User: The target is 8-oxo-dGTP diphosphatase: MPDKGRGCKARATIICLRSGKILLVRKKGGKWNFPGGTIEDGEQPIQAAARELREETRLCCSGLLPLCILEVGNVVHHVFTTQFDDCSQAVANNEIVACKWVRRNQLNATLLTPSAVALMTRQLPALCV

The starting design is a 63-residue minibinder: SRLERRKKELLDHLNEGLKMYTERINDPKTSDKNRKFDKIWKEYLKESIKEHAAKYDKMIAAQ

Folding the sequences together gives this model.
Amino acid sequence: MPDKGRGCKARATIICLRSGKILLVRKKGGKWNFPGGTIEDGEQPIQAAARELREETRLCCSGLLPLCILEVGNVVHHVFTTQFDDCSQAVANNEIVACKWVRRNQLNATLLTPSAVALMTRQLPALCV
Amino acid sequence: SRLERRKKELLDHLNEGLKMYTERINDPKTSDKNRKFDKIWKEYLKESIKEHAAKYDKMIAAQ
Repeated sequence: MPDKGRGCKARATIICLRSGKILLVRKKGGKWNFPGGTIEDGEQPIQAAARELREETRLCCSGLLPLCILEVGNVVHHVFTTQFDDCSQAVANNEIVACKWVRRNQLNATLLTPSAVALMTRQLPALCV
Repeated sequence: SRLERRKKELLDHLNEGLKMYTERINDPKTSDKNRKFDKIWKEYLKESIKEHAAKYDKMIAAQ
């Protein structure tokens, strides 16, 4: 077993935009985070992003745009953005117990996971729109 | 090396984004509002590529 690669994990993370709001999801007993999950063996980051978004929220996106790389601890996030129409509705699914669309100025860092805080502190144009 | 492979994977992600924003900017179907934002994103990605490349080069040199 190769030991040196064990500490690095790759995730796909999606910033979903709808009319000035971003989508957050929450697992039972957990804090709010962006939709996303582990990139599986043999899976491209964009495939993982689409799969995780569907699995967690039932949303189907028409396009994912690579945006940035976020490193938090031993986890590397391949971050994508996408836009949805006003009529799009997220439905909590799988391990997710709640979804909500929020404005950027309504985000309280104490209610966010560490990775969500790190992503929010990046001065990304998508989060400023 | 493993670090060089990681560098390539992460930069490929950002370069793919750069390509996609460039295509959207040149697409006549893109709205003027979206084209303006896509240009901002493209410039942000150019800077991000430089920053990540420099960071990884420093780590590779320190191996």

Where does it sit?

Model: Its two helices cover target strand residues, including Leu65 to Ile69, Glu71 and Val76 to Phe80, and a loop around Pro125. All structures and outcomes here are computed predictions, untested by experiment. Each trial is compared with the baseline, the best design so far.

User: If I drop p.Gly17Val from the panel, do I miss a better binder?

Model: No, predicted binding declines. Binder Gly17, in the first helix, just grazes target Pro66, and with valine no reliable binding arrangement emerges. There may be too little room for a branched side chain.

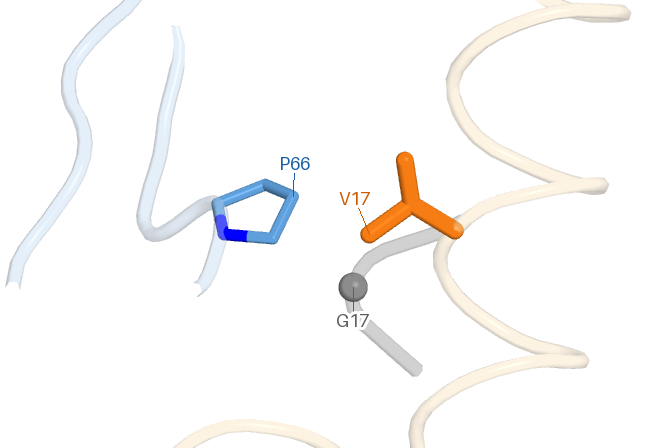
The p.Gly17Val replacement beside target Pro66, with the old residue gray, the new one orange and target residues blue. Throughout, dashed lines are the polar contacts of just the one model drawn; the text counts only contacts that most of the models share.

User: Does p.Leu14Phe make it bind better?

Model: No, it is predicted to bind worse. Binder Leu14, in the first helix, rests against target Cys68 and Ile69. Phenylalanine leaves the binder's placement uncertain, suggesting that a rigid ring fits this patch less well than leucine.

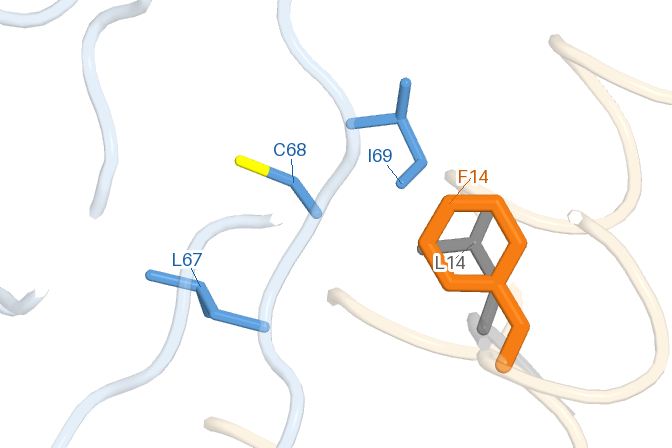
The p.Leu14Phe replacement with target Leu67, Cys68 and Ile69.

User: Does p.Leu10Lys hurt binding?

Model: Yes, it hurts predicted binding. Binder Leu10, in the first helix, meets target Ile69 and Val76, while the lysine variant finds no convincing fit. Burying a charge against these nonpolar side chains is probably costly.

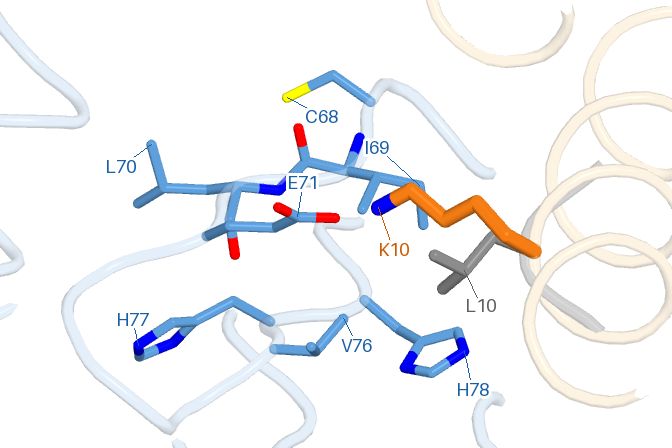
The p.Leu10Lys variant laid onto the baseline's pose, near target Ile69, Glu71 and Val76.

User: Does p.Tyr44Gln render the binder less effective?

Model: Yes, less effective in the predictions. Binder Tyr44, in the second helix, hydrogen-bonds to target Arg122 and lies against Leu124 and Pro125. With glutamine the complex is poorly defined, perhaps because an amide cannot replace the ring's broad surface.

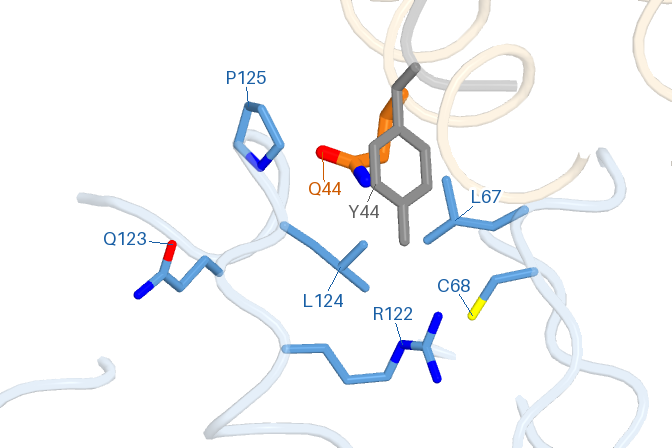
The p.Tyr44Gln replacement with target Arg122, Leu124 and Pro125.

User: Would skipping p.Arg2Glu mean missing a better binder?

Model: No, predicted binding is about the same. Binder Arg2, at the start of the first helix, hydrogen-bonds to the backbone of target Lys4. Glutamate makes no lasting contact, so that bond seems to contribute little. The starting design remains the baseline.

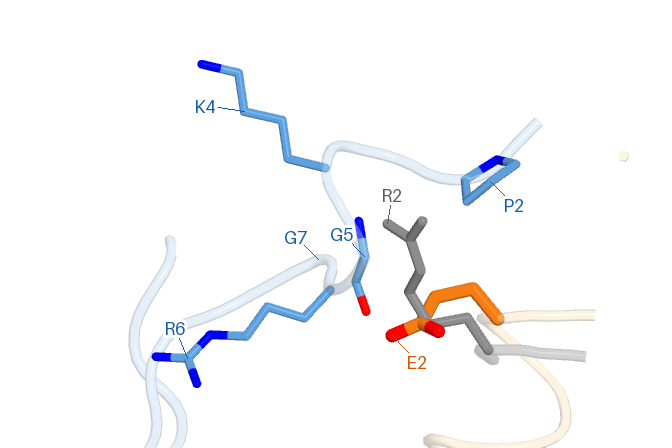
The p.Arg2Glu replacement with target Lys4, Gly5 and Arg6.

User: Does p.Leu10Val improve binding?

Model: Yes, predicted binding rises greatly. Where leucine touches target Ile69 and Val76, valine keeps only Ile69. A smaller side chain that stays nonpolar, unlike lysine, may let the helix seat more comfortably, though the contacts alone don't explain so large a gain. The baseline now carries p.Leu10Val.

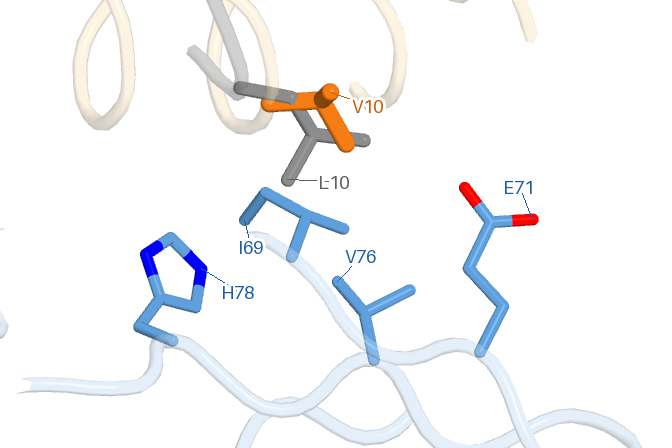
The p.Leu10Val replacement with target Ile69, Val76 and His78.

User: Is p.His13Phe harmful to binding?

Model: Yes, modelled binding suffers. Binder His13, in the first helix, nestles among target Pro66, Ile69, His78 and Phe80 and hydrogen-bonds to the backbone of Cys68 and Val79. Phenylalanine keeps the packing but has no ring nitrogens to make those bonds, which probably explains the decline. Binder Glu16 also loses contact with target Pro66.

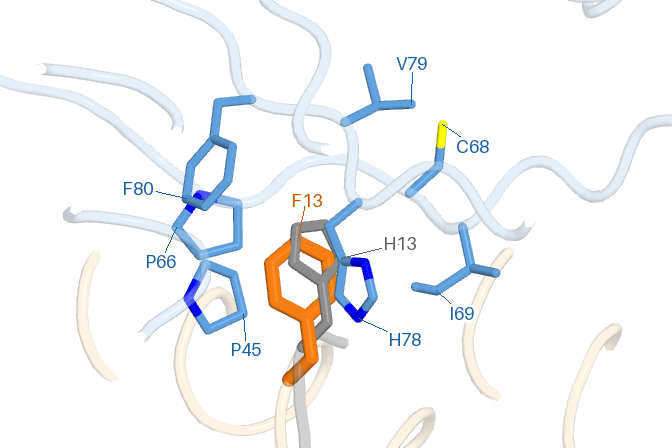
The p.His13Phe replacement with target Cys68, His78, Val79 and Phe80.

User: Does p.Arg2Val make the binder less effective?

Model: No, it is predicted to be about equally effective. In this baseline, binder Arg2 only brushes target Arg6, and valine has no consistent partner. Binder Tyr21 loses its hydrogen bond to the backbone of target Pro66, at no evident cost. The baseline keeps arginine.

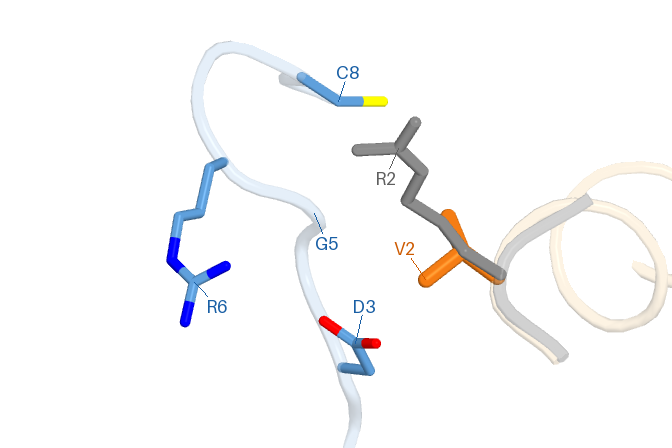
The p.Arg2Val replacement with target Asp3, Arg6 and Cys8.

User: If I leave out p.Arg24Phe, do I miss an improvement?

Model: No, predicted binding falls sharply. Binder Arg24, late in the first helix, leans on target Leu65, and the phenylalanine variant cannot be placed reliably. Arginine may suit this spot because its flexible stem covers leucine while its charged tip stays in water.

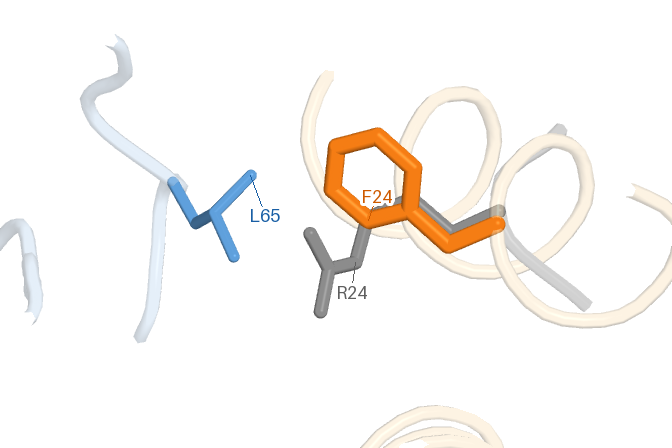
The p.Arg24Phe replacement with target Leu65.

User: Does p.Ile40Ser give better binding?

Model: Yes, predicted binding is far better. Binder Ile40, in the second helix, touches target Pro125. Serine gives up that contact, while binder Trp41 gains a hydrogen bond to the backbone of target Leu67. Removing bulk may let the neighboring residue settle against the strand. The baseline becomes p.Leu10Val + p.Ile40Ser.

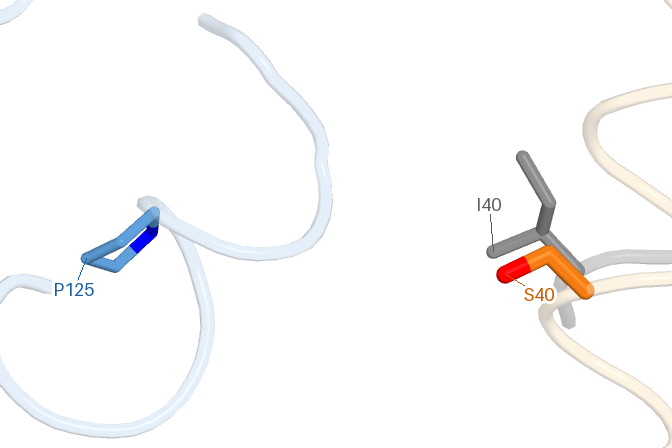
The p.Ile40Ser replacement with target Pro125.

User: Does p.Tyr56Lys hurt binding?

Model: Yes, it hurts predicted binding badly. Binder Tyr56, late in the second helix, hydrogen-bonds to target Glu71. Lysine could in principle pair with that carboxylate, yet no dependable complex emerges. A complementary charge is apparently not enough.

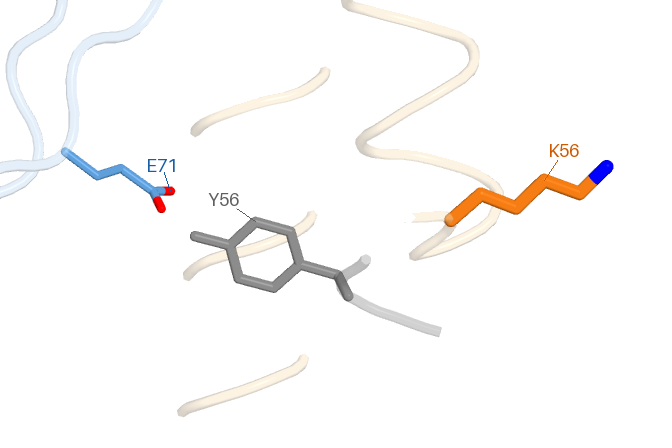
The p.Tyr56Lys variant laid onto the baseline's pose, beside target Glu71.

User: Is the binder less effective with p.Arg2Met?

Model: No, computed binding is much the same, and the baseline stands. Arginine and methionine both just skim target Gly7, consistent with a peripheral position that tolerates varied chemistry.

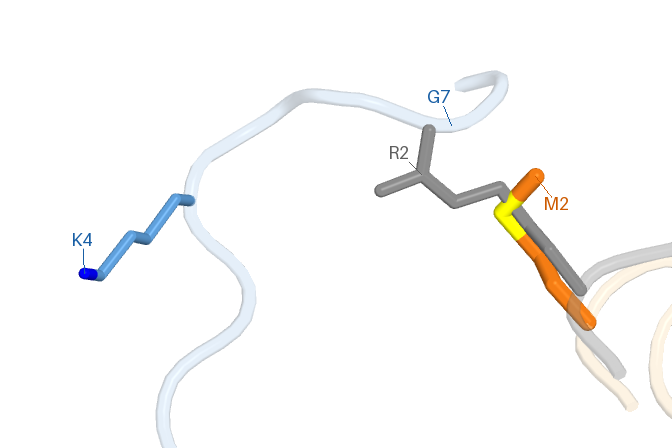
The p.Arg2Met replacement with target Lys4 and Gly7.

User: Would dropping p.Asn34Ala cost me a better binder?

Model: No, it is expected to bind about the same. Binder Asn34, in the second helix, hardly reaches target Gln83, and alanine makes no stable contact, so there seems little to lose. The baseline keeps asparagine.

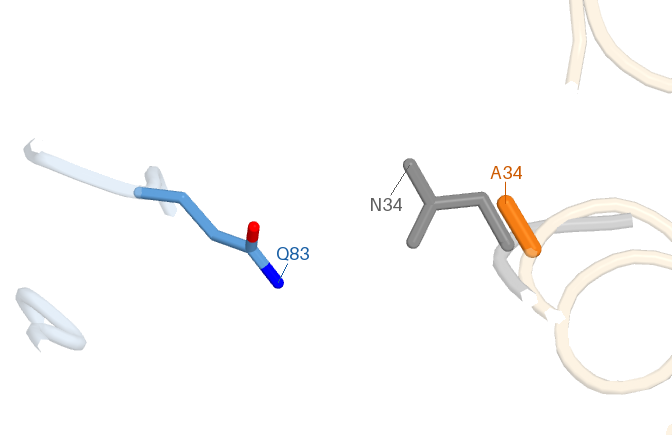
The p.Asn34Ala replacement with target Gln83.

User: Does p.His13Gln strengthen binding?

Model: No, predicted binding is far worse. Histidine fills the space among target Pro66, Ile69, His78 and Phe80 while bonding to the backbone of Cys68 and Val79. Glutamine can also form hydrogen bonds, but leaves the binder without a clear position. Taken with the phenylalanine result, this suggests that both ring shape and polarity matter.

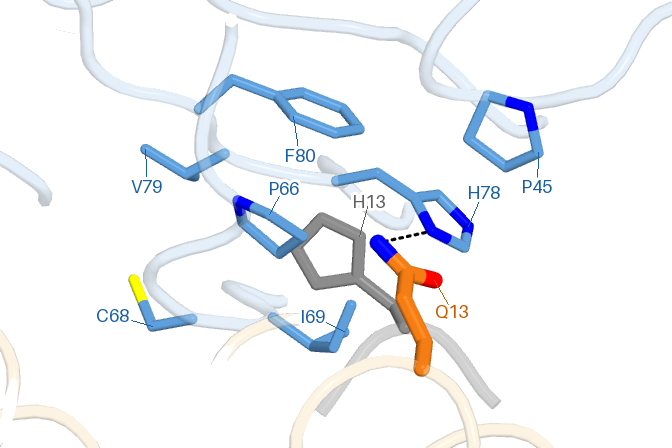
The p.His13Gln replacement with target Pro66, Cys68, His78 and Val79.

User: Does binding suffer with p.Tyr56Thr?

Model: Yes, severely in the predictions. Tyrosine's hydroxyl reaches target Glu71, whereas the threonine variant has no trustworthy fit. Threonine's hydroxyl probably sits too close to the helix. Since lysine also fares badly, the long, rigid ring may be needed to position the bond.

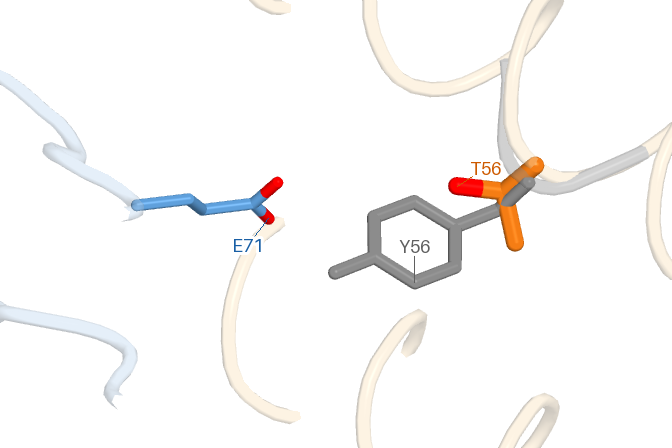
The p.Tyr56Thr variant laid onto the baseline's pose, beside target Glu71.

User: Does p.Glu9Gln render the binder less effective?

Model: No, it is about as effective in the modelling. At this first-helix position, glutamate and glutamine both make only glancing contact with target His78, so the charge appears unimportant. The baseline is unchanged.

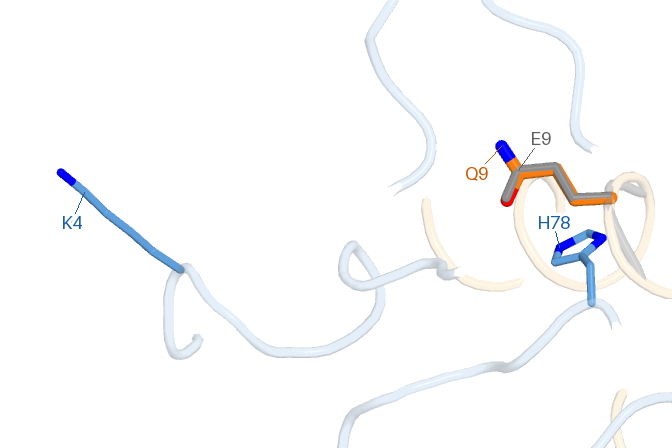
The p.Glu9Gln replacement with target Lys4 and His78.

User: With Ser40 now in the baseline, would omitting p.His13Phe mean missing a better binder?

Model: No, predicted binding declines here too. Phenylalanine again keeps histidine's packing partners and loses the backbone bonds to target Cys68 and Val79. Elsewhere, binder Tyr21 gains a hydrogen bond to target Thr81, and binder Lys36 and Phe37 pick up target Val129 and Leu17, respectively. Binder Arg6, Leu14 and Met20 lose their respective contacts with target Cys8, Ile69 and Pro66. The interface seems to shift without making up the loss.

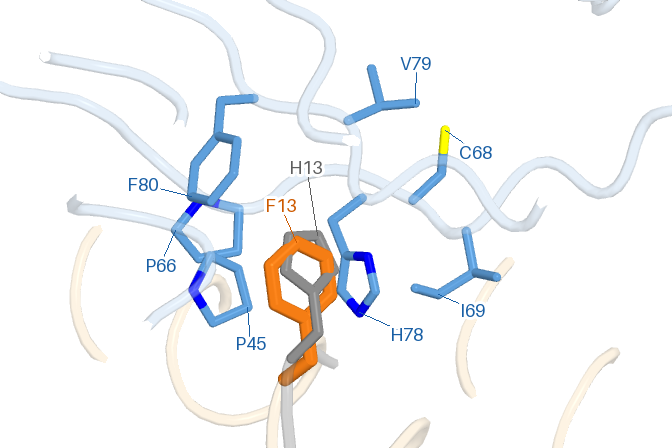
The p.His13Phe replacement with target Pro66, Cys68, Ile69 and Val79.

User: Does p.Trp41Arg make it bind better?

Model: Yes, predicted binding goes up. Binder Trp41, in the second helix, lies against target Leu67 and Ala126 and hydrogen-bonds to the Leu67 backbone. Arginine keeps both packing partners, adds Pro125 and bonds to the Ala126 backbone instead. Binder Phe37 and Tyr44 gain contacts with target Val129 and Pro125, respectively, and binder Arg2 forms a salt bridge with target Asp3, while binder Glu16 leaves target Pro66. Arginine's flexibility may help the helix engage the loop. This replacement joins the baseline.

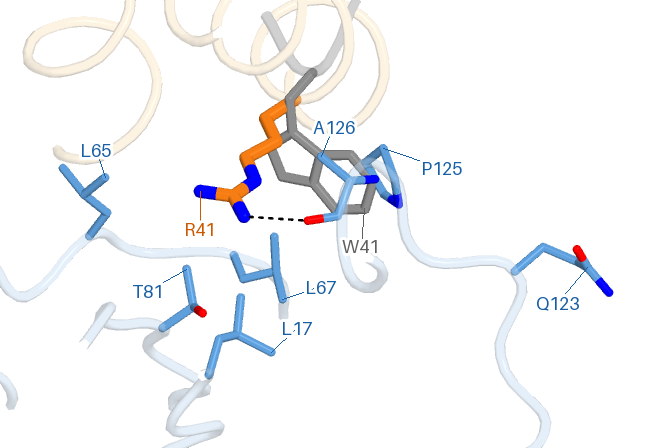
The p.Trp41Arg replacement with target Leu67, Pro125 and Ala126.

User: Which design comes out best overall?

Model: It is p.Leu10Val + p.Ile40Ser + p.Trp41Arg, predicted to bind far better than the start, with a confidently modelled interface: SRLERRKKEVLDHLNEGLKMYTERINDPKTSDKNRKFDKSRKEYLKESIKEHAAKYDKMIAAQ

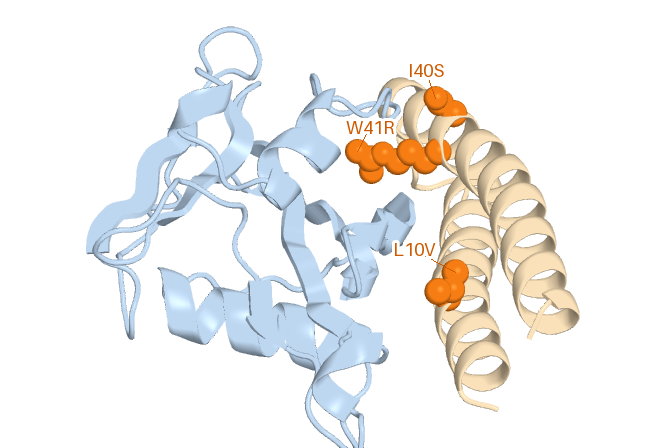
The whole final complex, with the target pale blue, the binder pale orange and side chains that differ from the start as orange spheres.

User: What does this target want from a binder?

Model: On the binder's first helix, the predictions favor small, nonpolar Val10 and aliphatic Leu14 against target Ile69, and His13 as a ring that also bonds to the target backbone. They prefer binder Gly17 beside target Pro66, and flexible binder Arg24 over target Leu65.

On the second helix, they favor small Ser40, long, hydrogen-bonding Arg41 and aromatic Tyr44 near the target's Pro125 loop, with binder Tyr56 reaching target Glu71. Binder Arg6, Met20, Tyr21, Phe37, His52 and Lys55 also make contacts, but no trial varies them. Binder positions 2, 9 and 34 tolerate the replacements tried.

The predictions argue against lysine at binder position 10, added bulk at 14 or 17, phenylalanine at 24, giving up either the ring or the hydrogen bonds at 13, and trading the tyrosines at 44 and 56 for the nonaromatic residues tried.